# Reading an antibody interface on a DNA-packaging protein

The target is a DNA-packaging protein. Its site is a mostly helical surface with adjoining loops, and the binder is an antibody Fv.

Target sequence: MDFLAKVKTALGITSDYMDDLLSVYIDEVKQYMLGAGVDPMVVESEKSTGCIIRGVADLWNYGKGDATLSPYFRERVVQLCREDA

Starting design: VH: QVQLQQSGPGLVKPSQTLSLTCTVAGGSISDDGAEHSWIRQPAGKGLEWIGRITVRGGDQYNPSLKSRVTISVDTSKNQFSLRLSSVTAEDTAVYYCARPDDDEPPAFGGLAVWGKGTTVTVSS VL: AIRMTQSPSSLSASVGDRVTITCQASQDVYDELNWYQQKPGKAPKLLIYVTDNLLTGVPSRFSGSGFGTDFTFTISSLQPEDIATYYCQQDIYFITTFGQGTKLEIK

A model of the two together, with the target as the first chain:
């Protein structure tokens, strides 16, 4: 699933100049979710969209950068580990 | 347990600036990307989100208030603050500060910890 | 801006009744929907986050469900202490939005 458009909409980003950075954040979030044991099919489903947006928001920090994945995101990932695709 | 302690004046004259402060007790404002929010509620009415700020300065505001509102953070005092300029009677409300909890952190936007509220009246 | 519409605006029910409140989002909010309880004269209290996750200490008679735009908050057996106004909140967009509230009274 292509999450870039959904992430941009949720974060209020209307231009394309941040697309490469946001795509890196999405990939980092997905890799964390896979490493934590989320089913790859769940990672790519709508069930993960809220969690991915939260993880990207953590890393993006409203354009300030220099942030880490929050305890709030990590709790959401644990919940998704129990989901079937 | 994280608690929020609100301070600031309850009476403000029209055209002046409302200033409120919220102090984090029993925890640190510097937690991992936690968002600190201001919400208001006119008497007998619903909740209106004013804005939020992270400790790293990422801020977002309600568009209807954005031209008049600033939220700031002071990590050395473990505080975040609200300034609302050019107030009118329509700004009379109970003002709350709120944030996620440290012990059971929900996803972003889950405001588990609230101040007790500050009743602000705008009157001549 | 995304709008959150609650139904009904108010209701009265008897102790022991099943109570259902709905919340509709004007755009897809996926599962990022929270529920708050506000008793008269008090600050709101978060009950449920991310659609259906109860905070620790929240009684099991409270529950939530939904996905996308249509969400439901349920009290399985109404208790006298549940008299309050209930709010839904979306927090997926950079501008969070509360519903207008549902006032619950006991007959």
């Amino acid at each position: 699933m292509d999450f870039l458009a959904k992430v941009k909409t949720a974060l209020g980003i209307t231009s394309d100049y941040m697309d490469d950075l946001l795509s890196v954040y999405i990939d980092e979030v997905k890799q964390y979710m896979l490493g934590a044991g989320v089913d790859p099919m769940v990672v790519e489903s709508e069930k993960s969209t809220g969690c991915i947006i939260r993880g990207v928001a953590d890393l993006w920090n409203y354009g300030k950068g220099d942030a880490t994945l929050s305890p709030y995101f990590r709790e959401r990932v644990v919940q998704l580990c129990r989901e079937d695709a | 347990q994280v608690q929020l302690q609100q301070s600031g004046p309850g009476l403000v004259k029209p055209s002046q600036t409302l200033s409120l402060t919220c102090t984090v007790a029993g925890g640190s404002i510097s937690d991992d990307g936690a968002e600190h929010s201001w919400i208001r509620q006119p008497a007998g009415k619903g909740l209106e989100w004013i804005g939020r700020i992270t400790v790293r300065g990422g801020d977002q505001y309600n568009p209807s208030l954005k031209s008049r509102v600033t939220i700031s953070v002071d990590t050395s005092k473990n505080q975040f603050s609200l300034r609302l300029s050019s107030v009118t009677a329509e700004d009379t409300a109970v003002y709350y500060c709120a944030r996620p909890d440290d012990d059971e952190p929900p996803a972003f936007g889950g405001l588990a910890v609230w101040g007790k509220g500050t009743t602000v009246t705008v009157s001549s | 801006a995304i709008r959150m519409t609650q139904s009904p605006s108010s209701l009265s029910a008897s102790v022991g009744d099943r109570v259902t409140i709905t919340c509709q989002a004007s755009q897809d909010v996926y599962d990022e929907l929270n529920w708050y309880q506000q008793k008269p004269g008090k600050a709101p209290k978060l009950l449920i986050y991310v659609t259906d996750n109860l905070l620790t200490g929240v009684p099991s008679r409270f529950s939530g469900s939904g996905f996308g735009t249509d969400f439901t908050f349920t009290i399985s057996s109404l208790q006298p202490e549940d008299i309050a106004t209930y709010y839904c909140q979306q927090d997926i967009y950079f501008i969070t939005t509360f519903g207008q509230g549902t006032k619950l009274e006991i007959k």

Every structure and binding outcome here comes from computation, not experiment.

Binder residues carry H: for the heavy chain or L: for the light chain, and target residues have no prefix. Numbering runs sequentially along each chain. The site includes the basic Arg54 and Arg76, the aromatic Tyr62 and Tyr72, and the nonpolar Ala10 and Ile53. Each variant is compared with the parent sequence, the best design up to that point.

## The loops facing Tyr72 and Arg54

What happens when two glycines, in CDR-H1 and CDR-H3, acquire side chains through H:Gly33Tyr/H:Gly109Glu?

Prediction: The pair is predicted to improve binding. Neither glycine has a steady target contact. H:Tyr33 now hydrogen-bonds to Thr68 and lies against Ser70, Pro71 and Tyr72, while H:Glu109 reaches both arginines and forms a salt bridge with Arg76. A broad ring and a complementary charge could each help, though their shares cannot be separated. Both are carried forward.

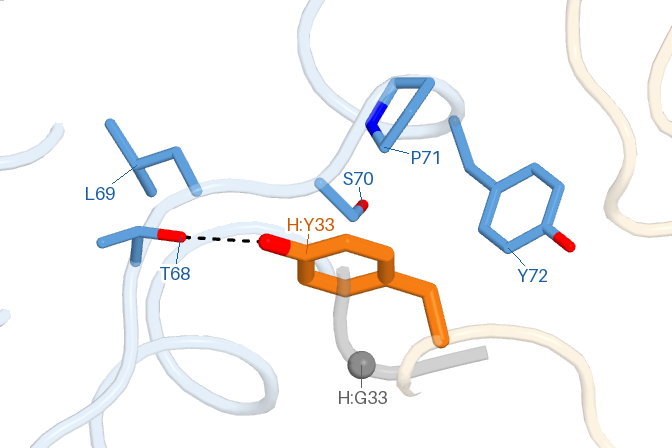
H:Gly33Tyr beside target Thr68 through Tyr72, with the old residue in gray, the new side chain in orange and the target's residues in blue. Here and below, any dashes link polar atoms that lie close in one sampled model; only those that persist from model to model count as bonds in the text.

How does CDR-L3 respond to L:Asp91Asn/L:Phe94Thr, which replaces an acid and a ring with neutral polar groups?

Prediction: Predicted affinity rises. L:Asn91 gives up the salt bridge to Arg54 but keeps the backbone hydrogen bond to it. L:Thr94 keeps the main-chain bond to Ala10 and the contact with Leu11, losing Gly12. Some heavy-chain contacts with Tyr62 and Tyr72 also disappear, so the contacts do not explain the gain. Both substitutions enter the parent sequence.

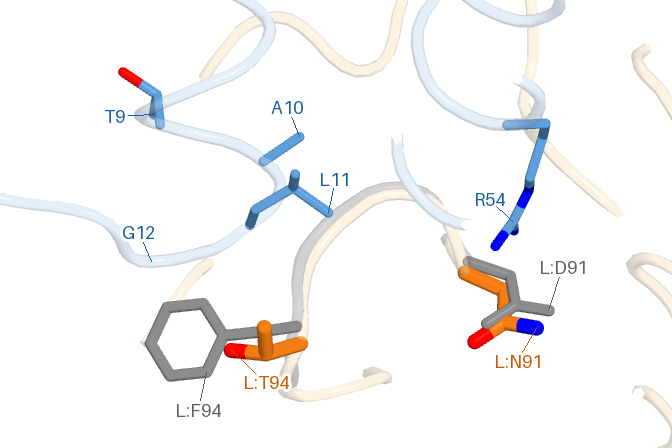
L:Asp91Asn/L:Phe94Thr with target Thr9 through Gly12 and Arg54.

What about exchanging two light-chain tyrosines for smaller residues, in L:Tyr30Val/L:Tyr49Ser?

Prediction: Predicted affinity falls steeply. In the parent sequence, L:Tyr30 of CDR-L1 spans Lys6, Thr49 and Ile53, and framework L:Tyr49 hydrogen-bonds to Gln79. The variant cannot be placed reliably on the target. The shorter side chains may fail to reach those partners, but either could be responsible.

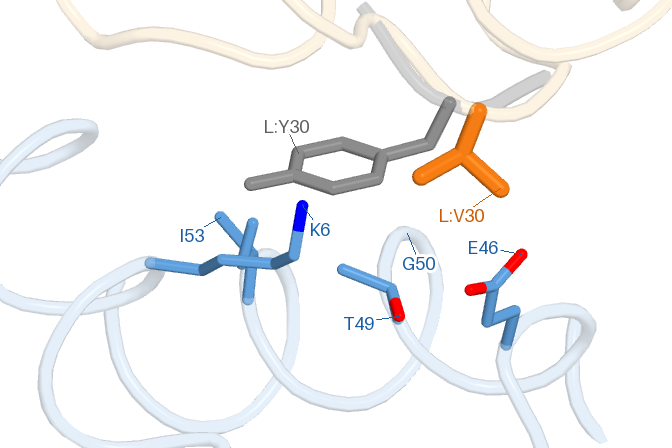
L:Tyr30Val with target Lys6, Thr49 and Ile53.

Suppose the side chains near Arg54 grow instead. What does H:Glu109Tyr/L:Asn91Gln do?

Prediction: It is predicted to impair binding severely. H:Glu109 bridges to both Arg54 and Arg76 in the parent sequence, whereas the tyrosine only rests on Tyr72. L:Gln91 preserves the backbone bond to Arg54. Lost charge pairing is a likely cause, and new packing on Tyr62 and Tyr72 apparently does not compensate.

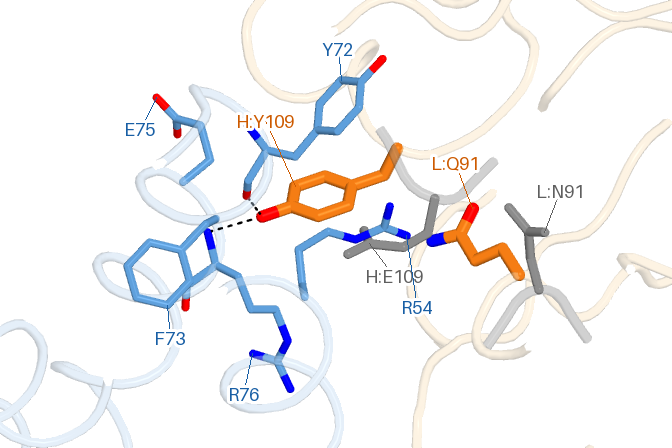
H:Glu109Tyr/L:Asn91Gln among target Arg54, Tyr72 and Arg76.

And if L:Asn91Asp/L:Ile92Pro restores the original aspartate and sets a proline beside it?

Prediction: There is a large fall in predicted affinity. The parent residues supply a backbone bond to Arg54 and packing against Ile53, while the variant has no dependable modelled arrangement. Aspartate already fits this position in the starting design, so suspicion rests on proline, which restricts the backbone and may reshape CDR-L3.

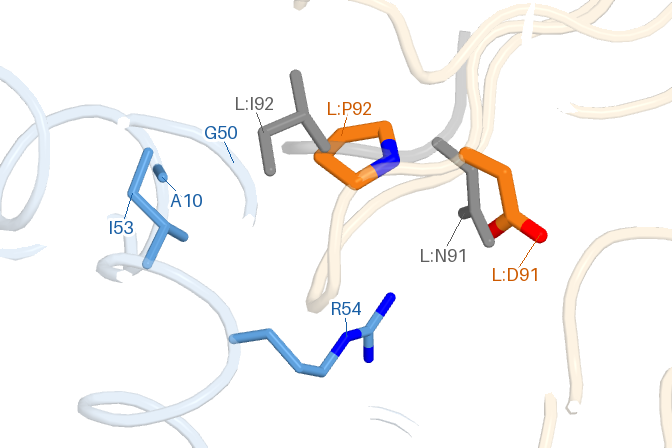
L:Asn91Asp/L:Ile92Pro near target Ala10, Ile53 and Arg54.

Where does a shift toward positive charge, H:Glu109Asn/L:Tyr30Arg, take the design?

Prediction: Predicted affinity falls sharply. The substitutions remove the acid that pairs with Arg54 and Arg76 and the ring that covers Lys6, Thr49 and Ile53. The new arginine might also repel Lys6, but the modelled complex is too uncertain to show new contacts.

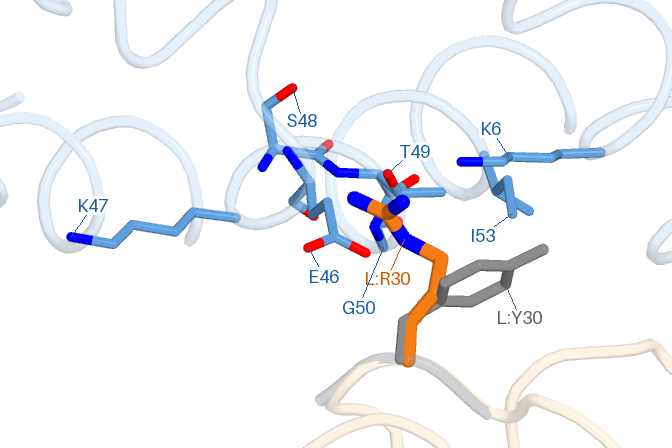
L:Tyr30Arg laid onto the earlier design's pose, near target Lys6, Thr49 and Ile53.

## The heavy-chain rim around Tyr62 and Tyr72

What follows from H:Gly58Thr/H:Asp102Gly, which takes a glycine out of CDR-H2 and puts one into CDR-H3?

Prediction: This variant is predicted to impair binding. H:Gly58 grazes Tyr62 and its replacement grazes Asn61, while H:102 only brushes Tyr72 either way. Elsewhere, H:Arg56 loses a backbone hydrogen bond to Lys64 and H:Tyr33 gains contact with Tyr62. These shifts explain little, and altered loop flexibility may matter more.

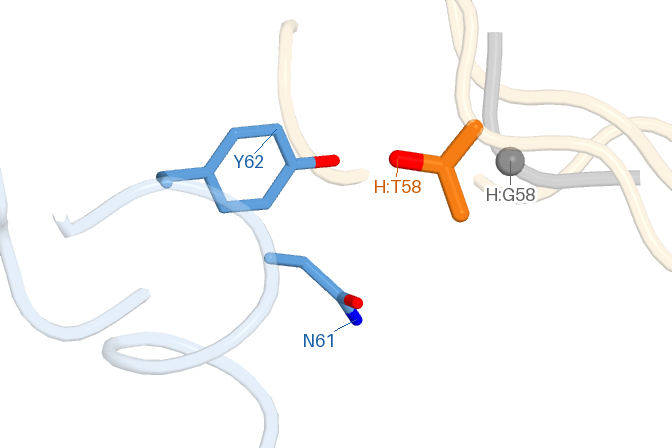
H:Gly58Thr next to target Asn61 and Tyr62.

How do two glutamates at the rim, H:Asp31Glu/H:Gln60Glu, fare?

Prediction: Predicted affinity falls. H:Asp31 touches and hydrogen-bonds to Tyr72, and H:Gln60 lightly meets Tyr62. Neither glutamate holds a steady contact. The lost Tyr72 bond may contribute, and extra negative charge seems to offer little without a basic partner in reach.

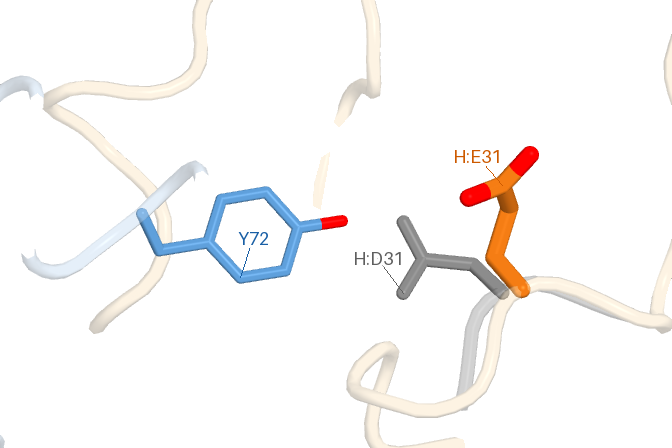
H:Asp31Glu with target Tyr72.

## The arginine patch and its surroundings

What comes of trimming one side chain each in CDR-H3 and CDR-L1, with H:Phe108Val/L:Glu32Asp?

Prediction: The trimming is predicted to improve binding. Valine retains only a trace of the phenylalanine's contact with Tyr72. L:Asp32 leaves Gly50 but keeps salt bridges to both arginines. H:Tyr33, H:Thr54 and H:Arg56 now settle against Tyr62, although hydrogen bonds to Lys64 and Gln79 are lost. Less bulk may let the heavy chain seat differently. Both substitutions join the parent sequence.

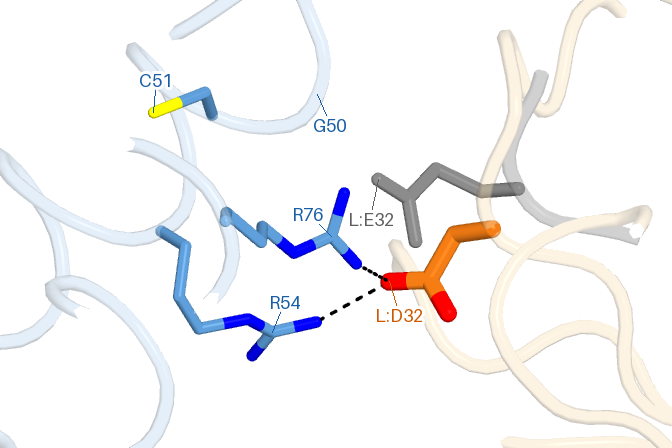
L:Glu32Asp with target Gly50, Arg54 and Arg76.

Does H:Asp31Thr/L:Gln27Leu, in the first CDR of each chain, move the result?

Prediction: Predicted affinity stays about level. H:Asp31 no longer has a steady contact in the current parent sequence, and L:Gln27 has none either. Their replacements gain none, which plausibly explains the tolerance. A position's role can change as substitutions accumulate elsewhere.

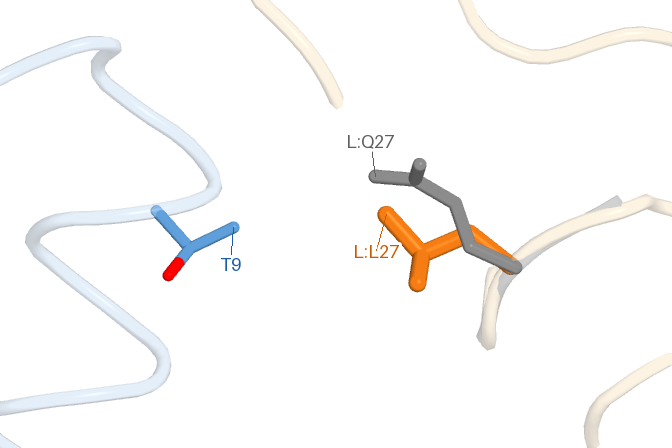
L:Gln27Leu with target Thr9.

What should we expect from the aliphatic replacements H:Arg56Val/L:Ile92Leu?

Prediction: Binding is predicted to be essentially unchanged. H:Val56 still leans on Tyr62, though without the arginine's hydrogen bond to that residue's backbone. Leucine takes over from isoleucine against Ile53. Preserved nonpolar contact appears to suffice, and the parent sequence stays as it is.

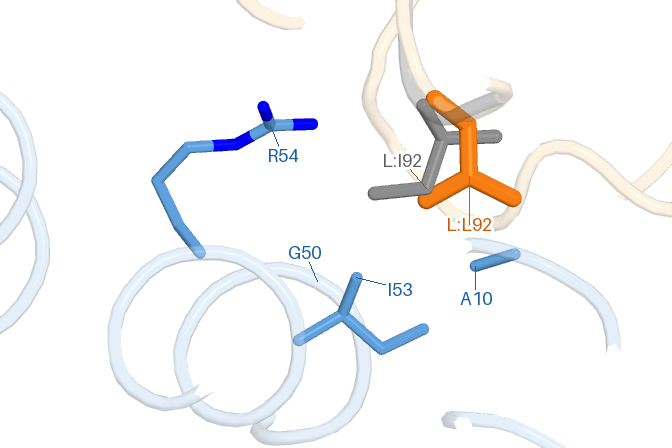
L:Ile92Leu beside target Ala10, Ile53 and Arg54.

Now change the third CDR of both chains. What does H:Glu109Asn/L:Tyr93Leu give?

Prediction: It is predicted to impair binding greatly. H:Asn109 touches Tyr72 but bridges to neither arginine. L:Leu93 just reaches Ala10, where tyrosine covers both Thr9 and Ala10. Arg54 gains a salt bridge with H:Glu35 while losing its bonds to L:Asp32 and L:Asn91. Each removal of H:Glu109 so far accompanies a large predicted loss, which implicates its charge, although a second substitution is always present.

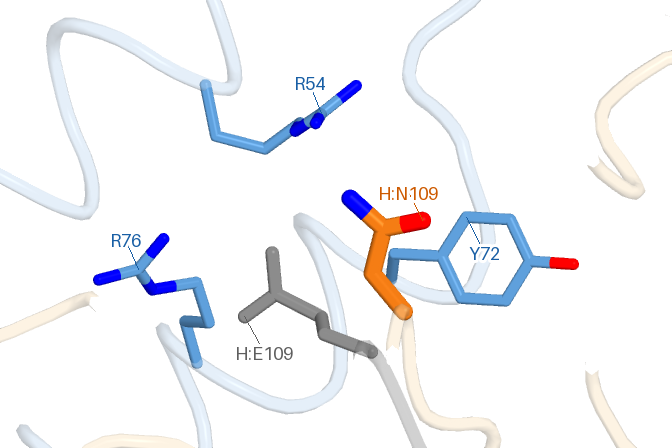
H:Glu109Asn among target Arg54, Tyr72 and Arg76.

## The surfaces beneath H:Tyr33 and L:Tyr30

What is the effect of H:Tyr33Arg/H:Thr54Leu, on the Tyr62 side of the site?

Prediction: Predicted affinity holds roughly steady. Like tyrosine, H:Arg33 lies along Tyr62, Thr68, Ser70 and Tyr72. It misses Pro71, and its hydrogen bond moves from the backbone of Ala67 to that of Thr68. H:Leu54 only skims Asn61 and Tyr62, where threonine sits against Tyr62. Arginine's long chain and flat end seem able to stand in for the ring. Neither substitution is kept.

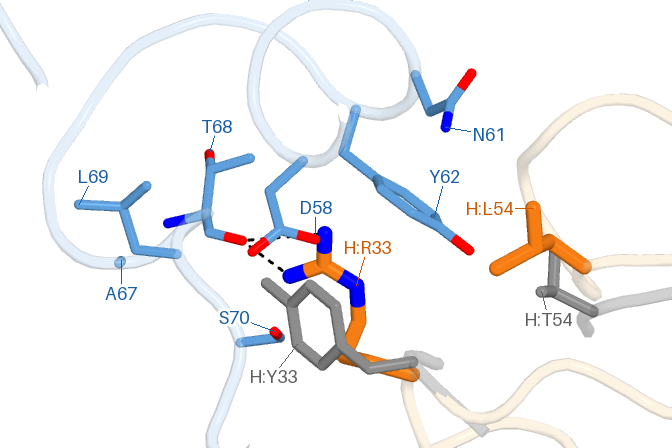
H:Tyr33Arg/H:Thr54Leu with target Asn61, Tyr62 and Ala67 through Ser70.

How about lengthening an acid and removing a hydroxyl, through H:Asp102Glu/L:Tyr30Phe?

Prediction: Little changes in predicted affinity. H:Glu102 keeps the contacts with Pro71 and Tyr72 and adds a hydrogen bond to Tyr72, while H:Thr54 leaves Tyr62. L:Phe30 covers Lys6, Thr49 and Ile53 just as tyrosine does, suggesting that the ring matters more than its hydroxyl. The parent sequence is retained.

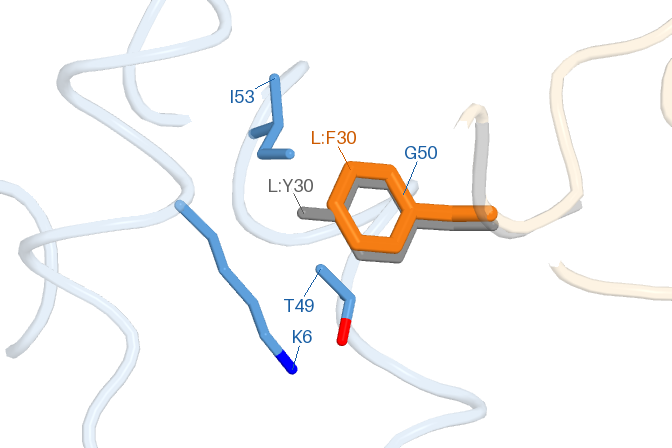
L:Tyr30Phe against target Lys6, Thr49 and Ile53.

What if both positions take small residues, as in H:Tyr33Asn/L:Tyr30Gly?

Prediction: Predicted affinity falls a long way. H:Asn33 hydrogen-bonds to Thr68 and touches Ser70, but no longer reaches Tyr62, Pro71 or Tyr72. L:Gly30 makes no lasting contact. Arg54 again trades L:Asp32 and L:Asn91 for H:Glu35. Reduced coverage on both flanks may unsettle the charged centre too.

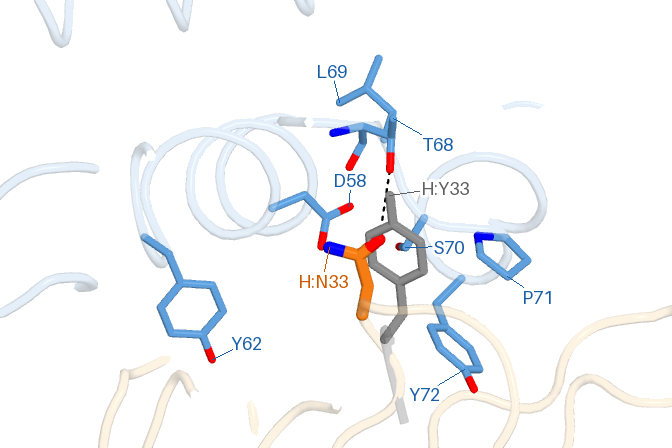
H:Tyr33Asn with target Tyr62 and Thr68 through Tyr72.

## The whole interface

The best design combines H:Gly33Tyr/H:Phe108Val/H:Gly109Glu with L:Glu32Asp/L:Asp91Asn/L:Phe94Thr. Its predicted affinity is far above that of the start, and its interface is modelled with confidence.

Final design: VH: QVQLQQSGPGLVKPSQTLSLTCTVAGGSISDDYAEHSWIRQPAGKGLEWIGRITVRGGDQYNPSLKSRVTISVDTSKNQFSLRLSSVTAEDTAVYYCARPDDDEPPAVEGLAVWGKGTTVTVSS VL: AIRMTQSPSSLSASVGDRVTITCQASQDVYDDLNWYQQKPGKAPKLLIYVTDNLLTGVPSRFSGSGFGTDFTFTISSLQPEDIATYYCQQNIYTITTFGQGTKLEIK

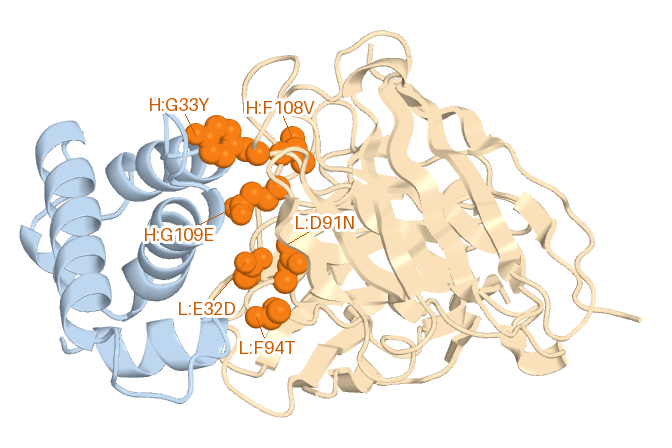
The final complex, with the target in pale blue, the binder in pale orange and the side chains that differ from the start as orange spheres.

The predictions favor acids placed directly against Arg54 and Arg76: H:Glu109 and L:Asp32 pair with both, and L:Asp31 with Arg76. On the flanks they favor large side chains, with tyrosine or arginine at H:33 and an aromatic ring at L:30. In CDR-L3 they favor isoleucine or leucine at L:92 against Ile53, and probably tyrosine at L:93 over Thr9 and Ala10. Modest polar residues serve at L:91 and L:94, where the hydrogen bonds involve backbone, and H:108 needs no ring.

Since the substitutions come in pairs, individual assignments remain inferences. With that caution, the predictions argue against neutralizing H:109, shrinking H:33 or L:30 to small residues, putting proline at L:92, and adding rim acids that have no partner.